Single swaps in a minibinder against a Cytophagales sulfurtransferase

The target was a sulfurtransferase from Cytophagales, possibly one domain of a larger protein.

Target sequence: MSTHTYTDITLPELEELRNQPHTAIVDVRDEWEFDEFNIGGLNIPLPDIRARKAEILPYQTLIVICTNGVRSRVAAKDLRRQAEFQDQTIYHLHGGIIEAVD

Starting sequence of the 69-residue binder: ESPRTRRARQRRAVPLLDQRVPQWFAMAARGEVAGAKRLVAAFLSENSSFIKADGDQPILLDEVDEIGQ

Computed backbone of the complex, before any changes:
């Protein structure tokens, strides 16, 4: 839809959605952050997201996450600006993975 | 520079990026697009040894432009 770039979701929604076919979690934090802690999925740092878009193009649903939602919101919006990502569903974990660890 | 020292500097720069991004976007939302772009570029230049500024900059600048539309 013309006004919706992505849909904010909660952690319980992420846990349900991640098991759907053709769905990938995309963690846009730096490699060192992912290495220290993660909730799974693909790690593609924000600065690499355009160069590595081929790795996520096969998925119909993308769940974009980061620590607190700042970088992941930027990534979600930037993916929707790319011509190749007009048909995918893009979810964004509201508040990031810091909500996942309590 | 050793990998350990580089990692420590990255740990400082990434939290600052997370703090600055909302401030730049608020500037863009107020119509201060050129100012926001200058601050994005300055921050990325100051931290280019610790973050991938070449990849971050076009993404952040495009978002500033979109917000300011």
């Amino acid at each position: 839809m013309s006004t919706h770039t992505y849909t904010d979701i909660t952690l319980p929604e992420l846990e349900e959605l991640r098991n759907q076919p053709h769905t990938a979690i995309v963690d846009v934090r730096d490699e060192w952050e992912f290495d220290e802690f993660n909730i799974g999925g693909l790690n593609i740092p924000l600065p690499d997201i355009r160069a590595r878009k081929a790795e996520i193009l096969p998925y119909q649903t993308l769940i974009v996450i980061c620590t607190n939602g700042v970088r992941s919101r930027v990534a979600a919006k930037d993916l929707r600006r790319q011509a190749e990502f007009q048909d995918q569903t893009i979810y964004h974990l509201h508040g990031g993975i810091i909500e996942a660890v309590d | 520079e050793s990998p350990r020292t580089r990692r420590a500097r990255q740990r400082r720069a990434v939290p600052l990026l997370d703090q600055r991004v909302p401030q730049w976007f608020a500037m863009a939302a107020r119509g201060e697009v050129a100012g926001a772009k200058r601050l994005v570029a300055a921050f990325l230049s100051e931290n280019s040894s610790f973050i991938k500024a070449d990849g971050d900059q076009p993404i952040l600048l495009d978002e500033v432009d979109e917000i300011g539309q």

The site was mostly helical. It combined the target's nonpolar W32, L46, P47, I49, V70 and V74 with acidic residues (D30, E31, E33, E36, D48, D78) and basic ones (R50, R71, K77, R81). All structures and outcomes were computed, and none was measured in an assay. Each candidate carried one swap and was compared with the reference, the best design up to that point.

The first candidate carried E63Y, in the binder's third helix, and its predicted grip on the target was loosened. The glutamate had formed salt bridges with the target's K77 and R81. Tyrosine lay against K77 and reached V74, but that packing apparently did not make up for the lost charge pairing.

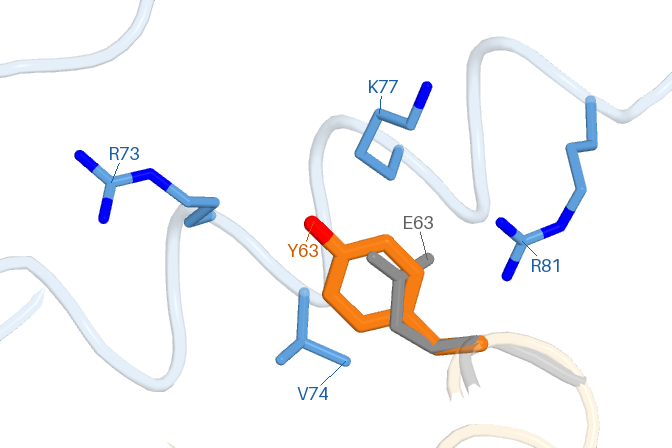
E63Y near the target's R73, V74, K77 and R81, with the old side chain gray, the new one orange and target residues blue. Each close-up shows one of several predicted models, with close polar atoms joined by dashes; the discussion ignores those that don't recur across predictions.

With D56Y, in the same helix, predicted affinity increased. Aspartate had rested against the target's P47, whereas tyrosine covered L46 as well. An aromatic ring probably suited this nonpolar patch better than a carboxylate, which is costly to remove from water. This candidate became the reference.

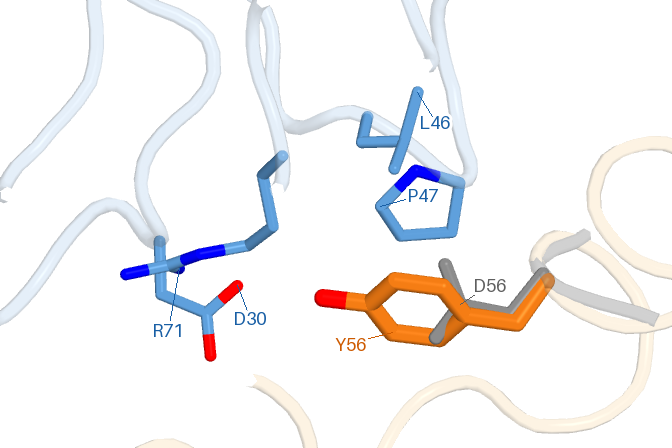
D56Y with the target's D30, L46, P47 and R71.

Once Q19E was made in the first helix, the modelled binder held the target about as tightly as the reference did. Neither side chain kept a steady contact with the target, so the added charge had no evident partner.

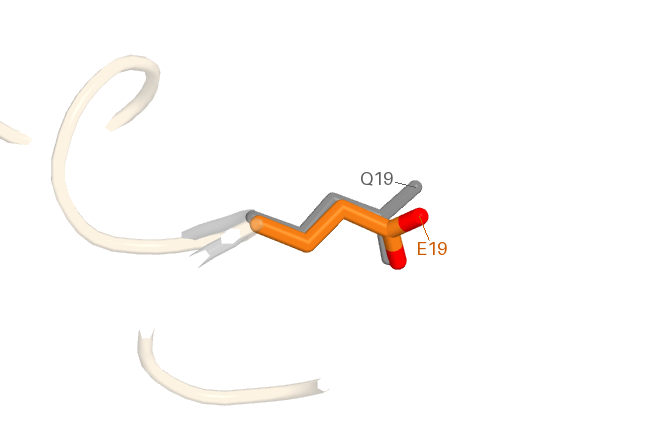
Q19E, with no target residue close enough to be drawn.

I59D, in the third helix, was predicted to disfavor complex formation strongly. Isoleucine had nestled against the target's L46, R50 and D78. With aspartate, the binder could not be placed reliably, so no new contacts could be assigned. The swap presumably removed important nonpolar packing and brought a negative charge near the target's D78.

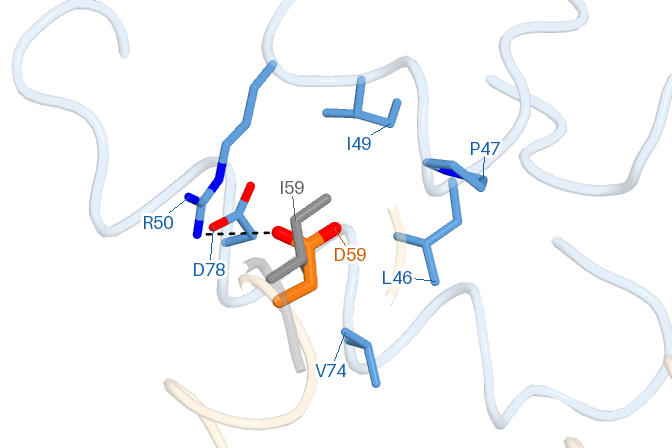
I59D with the target's L46, P47, I49, R50, V74 and D78.

The binder was next altered by G55I, also in the third helix, and its computed hold weakened. Glycine had only grazed the target's P47. Isoleucine pressed against the target's L46, R50 and D78, the surface that the binder's I59 used in the reference, and the binder shifted. Binder R11 lost its salt bridge to target E36, binder K52 lost that to target D48, and binder F25 left target V74. New contacts formed, but binder D18 also came near the like-charged target E33. The original pose seemed to have little room for bulk at position 55.

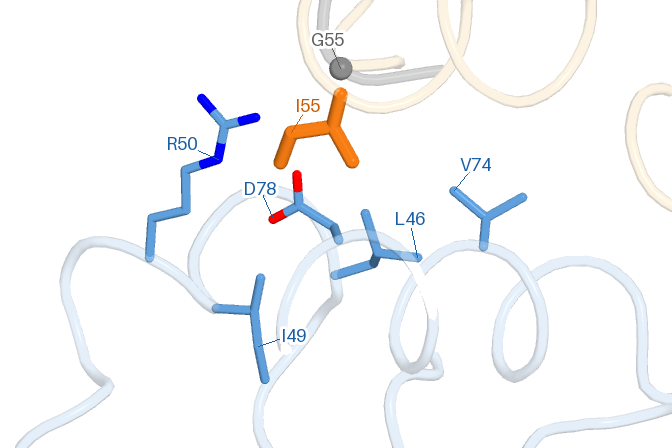
G55I, with the old binder laid onto the new pose, near the target's L46, I49, R50, V74 and D78.

For V14T, in the first helix, expected affinity stayed put. Valine had lightly touched the target's D30, W32, E33 and R71, and threonine formed a hydrogen bond to D30. That bond may only have repaid the cost of taking a hydroxyl out of water.

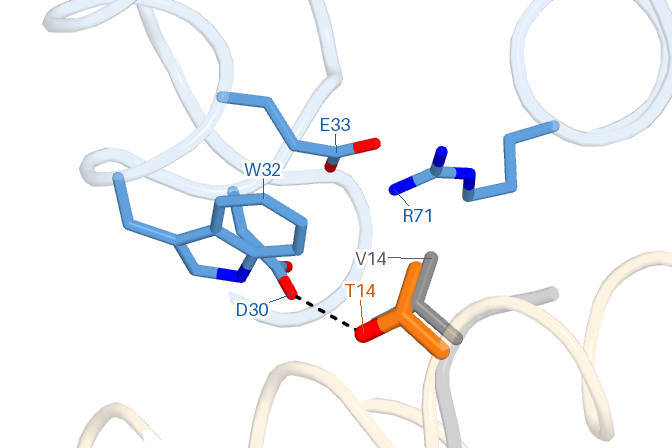
V14T with the target's D30, W32, E33 and R71.

After R11Y, one turn earlier, the predicted grip was about as tight as that of the reference. Arginine had lain against the target's W32 and paired with its E36. Tyrosine kept only the W32 contact, suggesting that the salt bridge was dispensable when a ring covered the tryptophan.

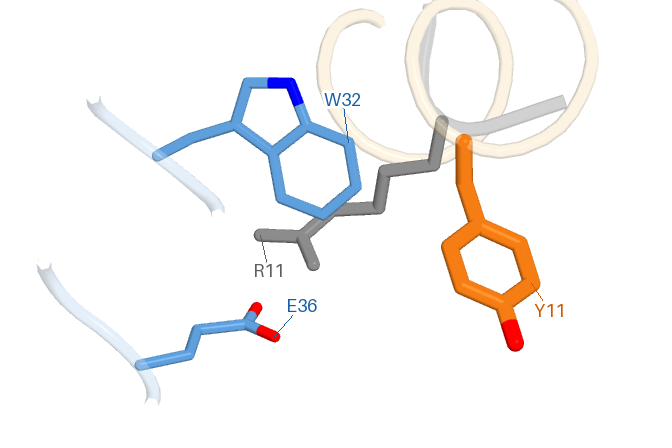
R11Y with the target's W32 and E36.

E66H, near the end of the third helix, left modelled complex formation essentially unaffected. Salt bridges to the target's K77 and R81 gave way to histidine resting on R81, and the binder's D62 lost contact with that arginine. Charge appeared to matter less here than at binder position 63, despite the shared partners.

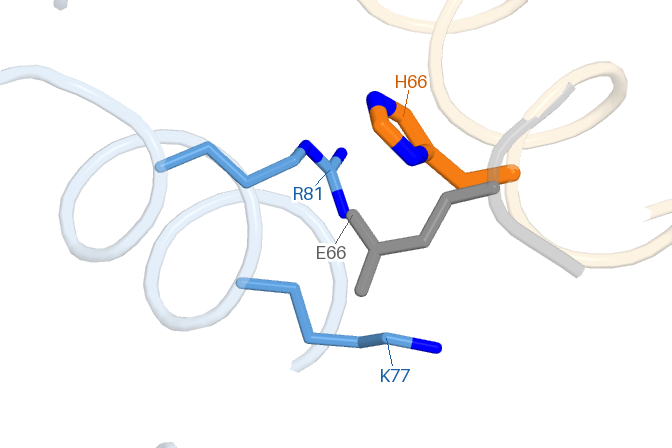
E66H with the target's K77 and R81.

The next candidate carried I59Y, which loosened the computed grip. Tyrosine kept isoleucine's contacts with the target's L46, R50 and D78, added P47 and I49, and hydrogen-bonded to the backbone of P47 and R50. The binder's Y56 and L60 also gained contacts, while its D62 lost target R81 and its E66 lost target K77. This richer set of contacts did not explain the decline. Taken with I59D, the result suggested a preference for a nonpolar side chain of moderate size.

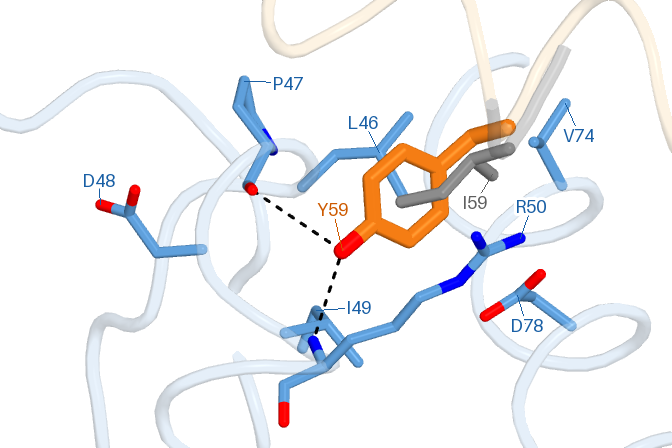
I59Y with the target's L46, P47, D48, I49, R50, V74 and D78.

With P58D, at the adjacent binder position, predicted affinity decreased. Proline and aspartate each only brushed the target's R50, and no salt bridge formed. The binder's D62 and E66 lost contact with the target's R81 and K77, respectively, but E66H had tolerated the same losses. Proline may have helped to shape the third helix, although the contacts left the cause open.

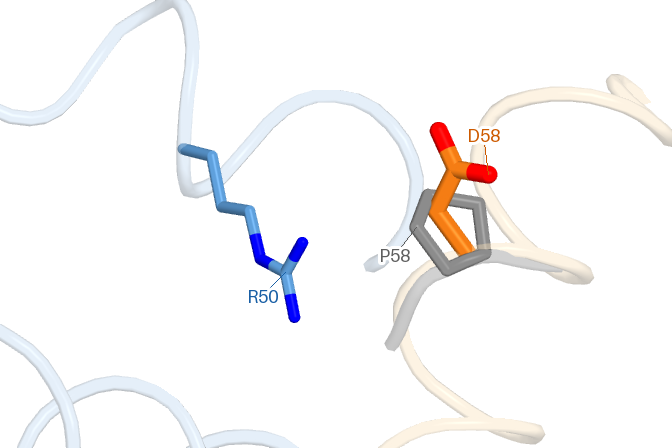
P58D with the target's R50.

When E63Y was made again, now alongside Y56, the modelled binder held the target more loosely than the reference did. Tyrosine again traded the salt bridges to the target's K77 and R81 for packing against V74 and K77, and binder D62 lost target R81. The penalty thus appeared in both backgrounds.

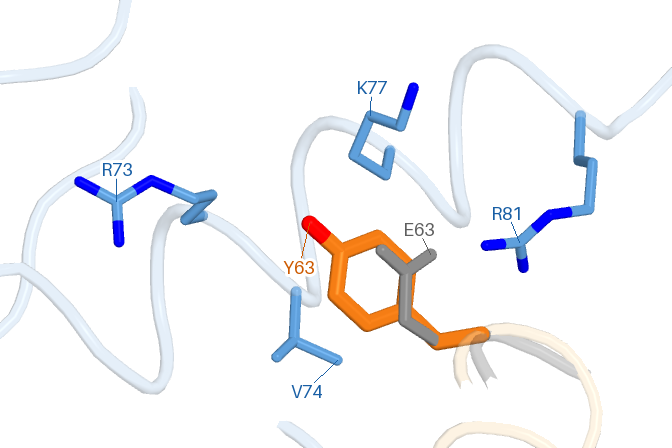
E63Y in the Y56 background, with the target's R73, V74, K77 and R81.

E63K was predicted to disfavor complex formation. Lysine still lay along the target's K77, but it lost the salt bridges and placed like charges together. Since neutral tyrosine had also fared worse, loss of the acid was the simplest common explanation.

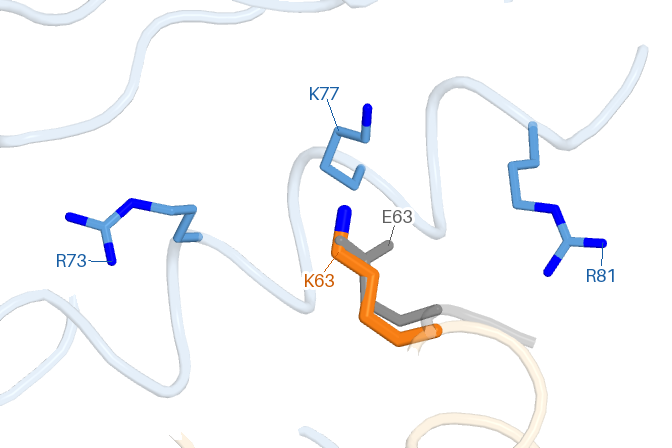
E63K with the target's R73, K77 and R81.

The binder was then altered by E66I, and its expected hold stayed about as it was. Isoleucine leaned on the target's R81 in place of the salt bridges to K77 and R81. Binder Y56 gained a hydrogen bond to target D30, while binder D62 lost target R81. As with histidine, position 66 did not seem to need a charge.

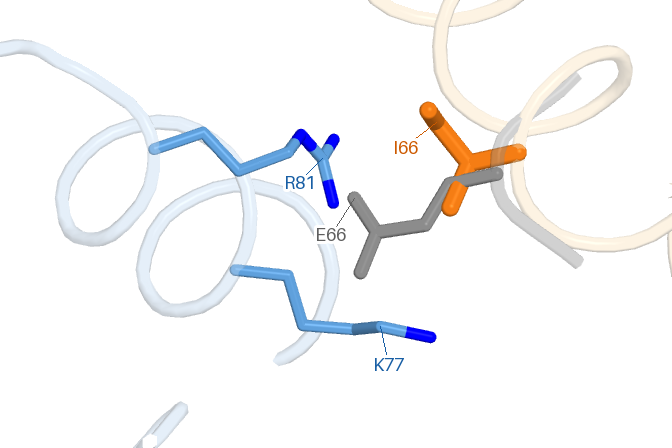
E66I with the target's K77 and R81.

For E1Q, at the binder's amino terminus, computed affinity hardly moved. Neither residue engaged the target steadily. The contact between binder D62 and target R81 vanished even with this remote swap, suggesting that it was marginal.

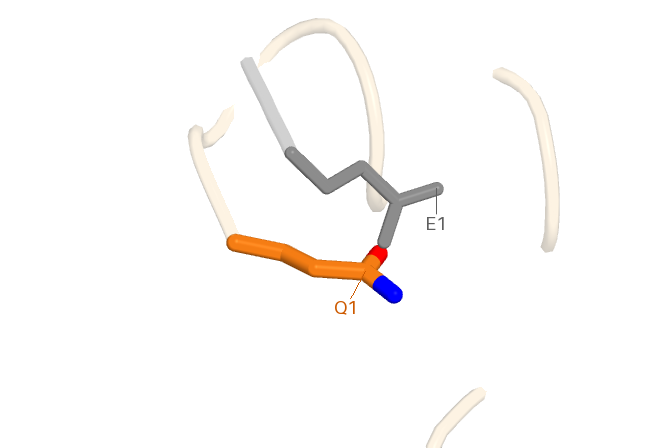
E1Q, with the old binder laid onto the new pose and no target residue close enough to be drawn.

Once A41R was made in the second helix, the predicted grip was close to that of the reference. Arginine, like alanine, found no lasting partner on the target, and binder D62 again lost target R81.

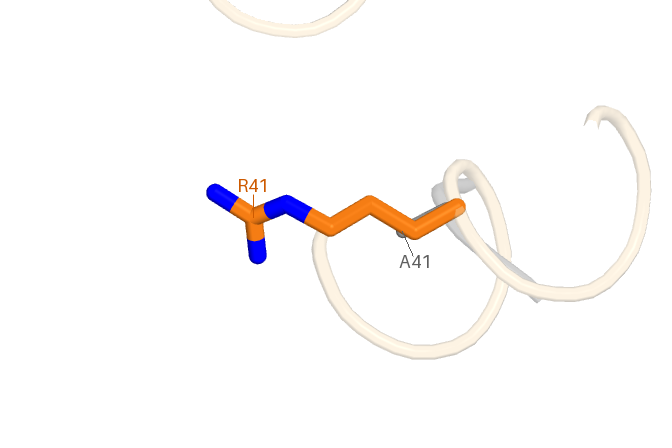
A41R, with no target residue close enough to be drawn.

P15R, in the first helix, was predicted to favor complex formation. Neither residue made a steady contact with the target, so the effect was probably indirect. Binder R7 regained a salt bridge to target E36 seen in the starting design, while binder D62 lost target R81 and binder E66 lost target K77. Proline lacks the amide hydrogen needed for helical hydrogen bonding, so replacing it may have steadied the helix facing the target's W32 and E36. Arginine's charge could also have contributed. This candidate became the reference.

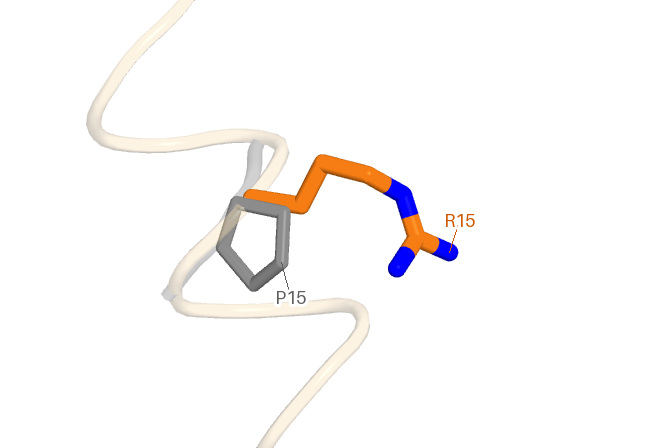
P15R, with no target residue close enough to be drawn.

The swap D18N, in the same helix, left the modelled grip about the same. A salt bridge to the target's R71 became a hydrogen bond to that residue, so a neutral polar partner appeared sufficient.

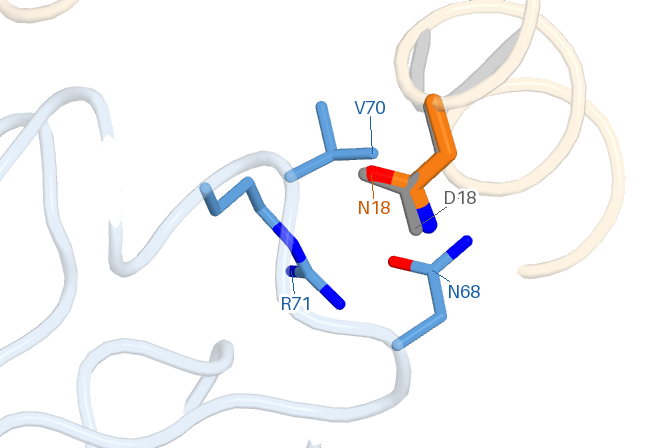
D18N with the target's N68, V70 and R71.

The best design overall carried D56Y and P15R. It was predicted to bind far better than the starting design, and its interface was modelled with confidence.

Final sequence: ESPRTRRARQRRAVRLLDQRVPQWFAMAARGEVAGAKRLVAAFLSENSSFIKADGYQPILLDEVDEIGQ

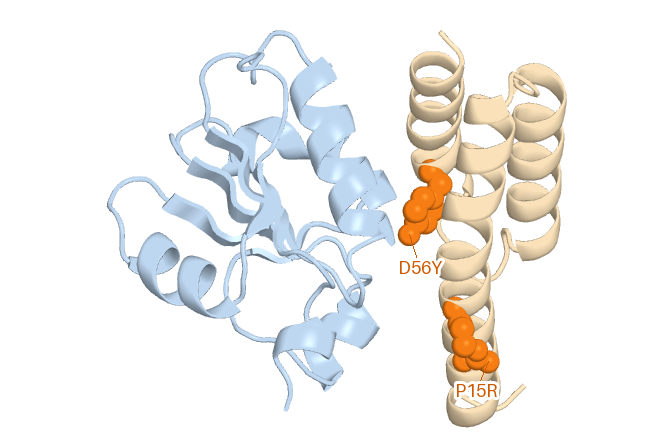
The final complex, with the target pale blue, the binder pale orange and the side chains changed from the start as orange spheres.

The predictions favored a binder whose third helix supplied an aromatic residue at 56 over the target's L46 and P47, isoleucine at 59 against its L46, R50 and D78, and an acid at 63 facing its K77 and R81. In the first helix, they favored arginine over proline at 15. That helix covered the target's W32 with R7, Q10, R11 and V14, and the target's V70 and V74 with V21, P22 and F25. Binder K52 paired with target E31 and D48, and binder D62 with target R50. Of these supporting positions, only 11 and 14 were varied, and they accepted tyrosine and threonine, respectively. Binder positions 18 and 66 tolerated loss of charge, and swaps away from the interface at 1, 19 and 41 made little difference. The changes to avoid, by prediction, were a bulky residue at 55, aspartate at 58, loss of the acid at 63, and tyrosine or especially aspartate at 59.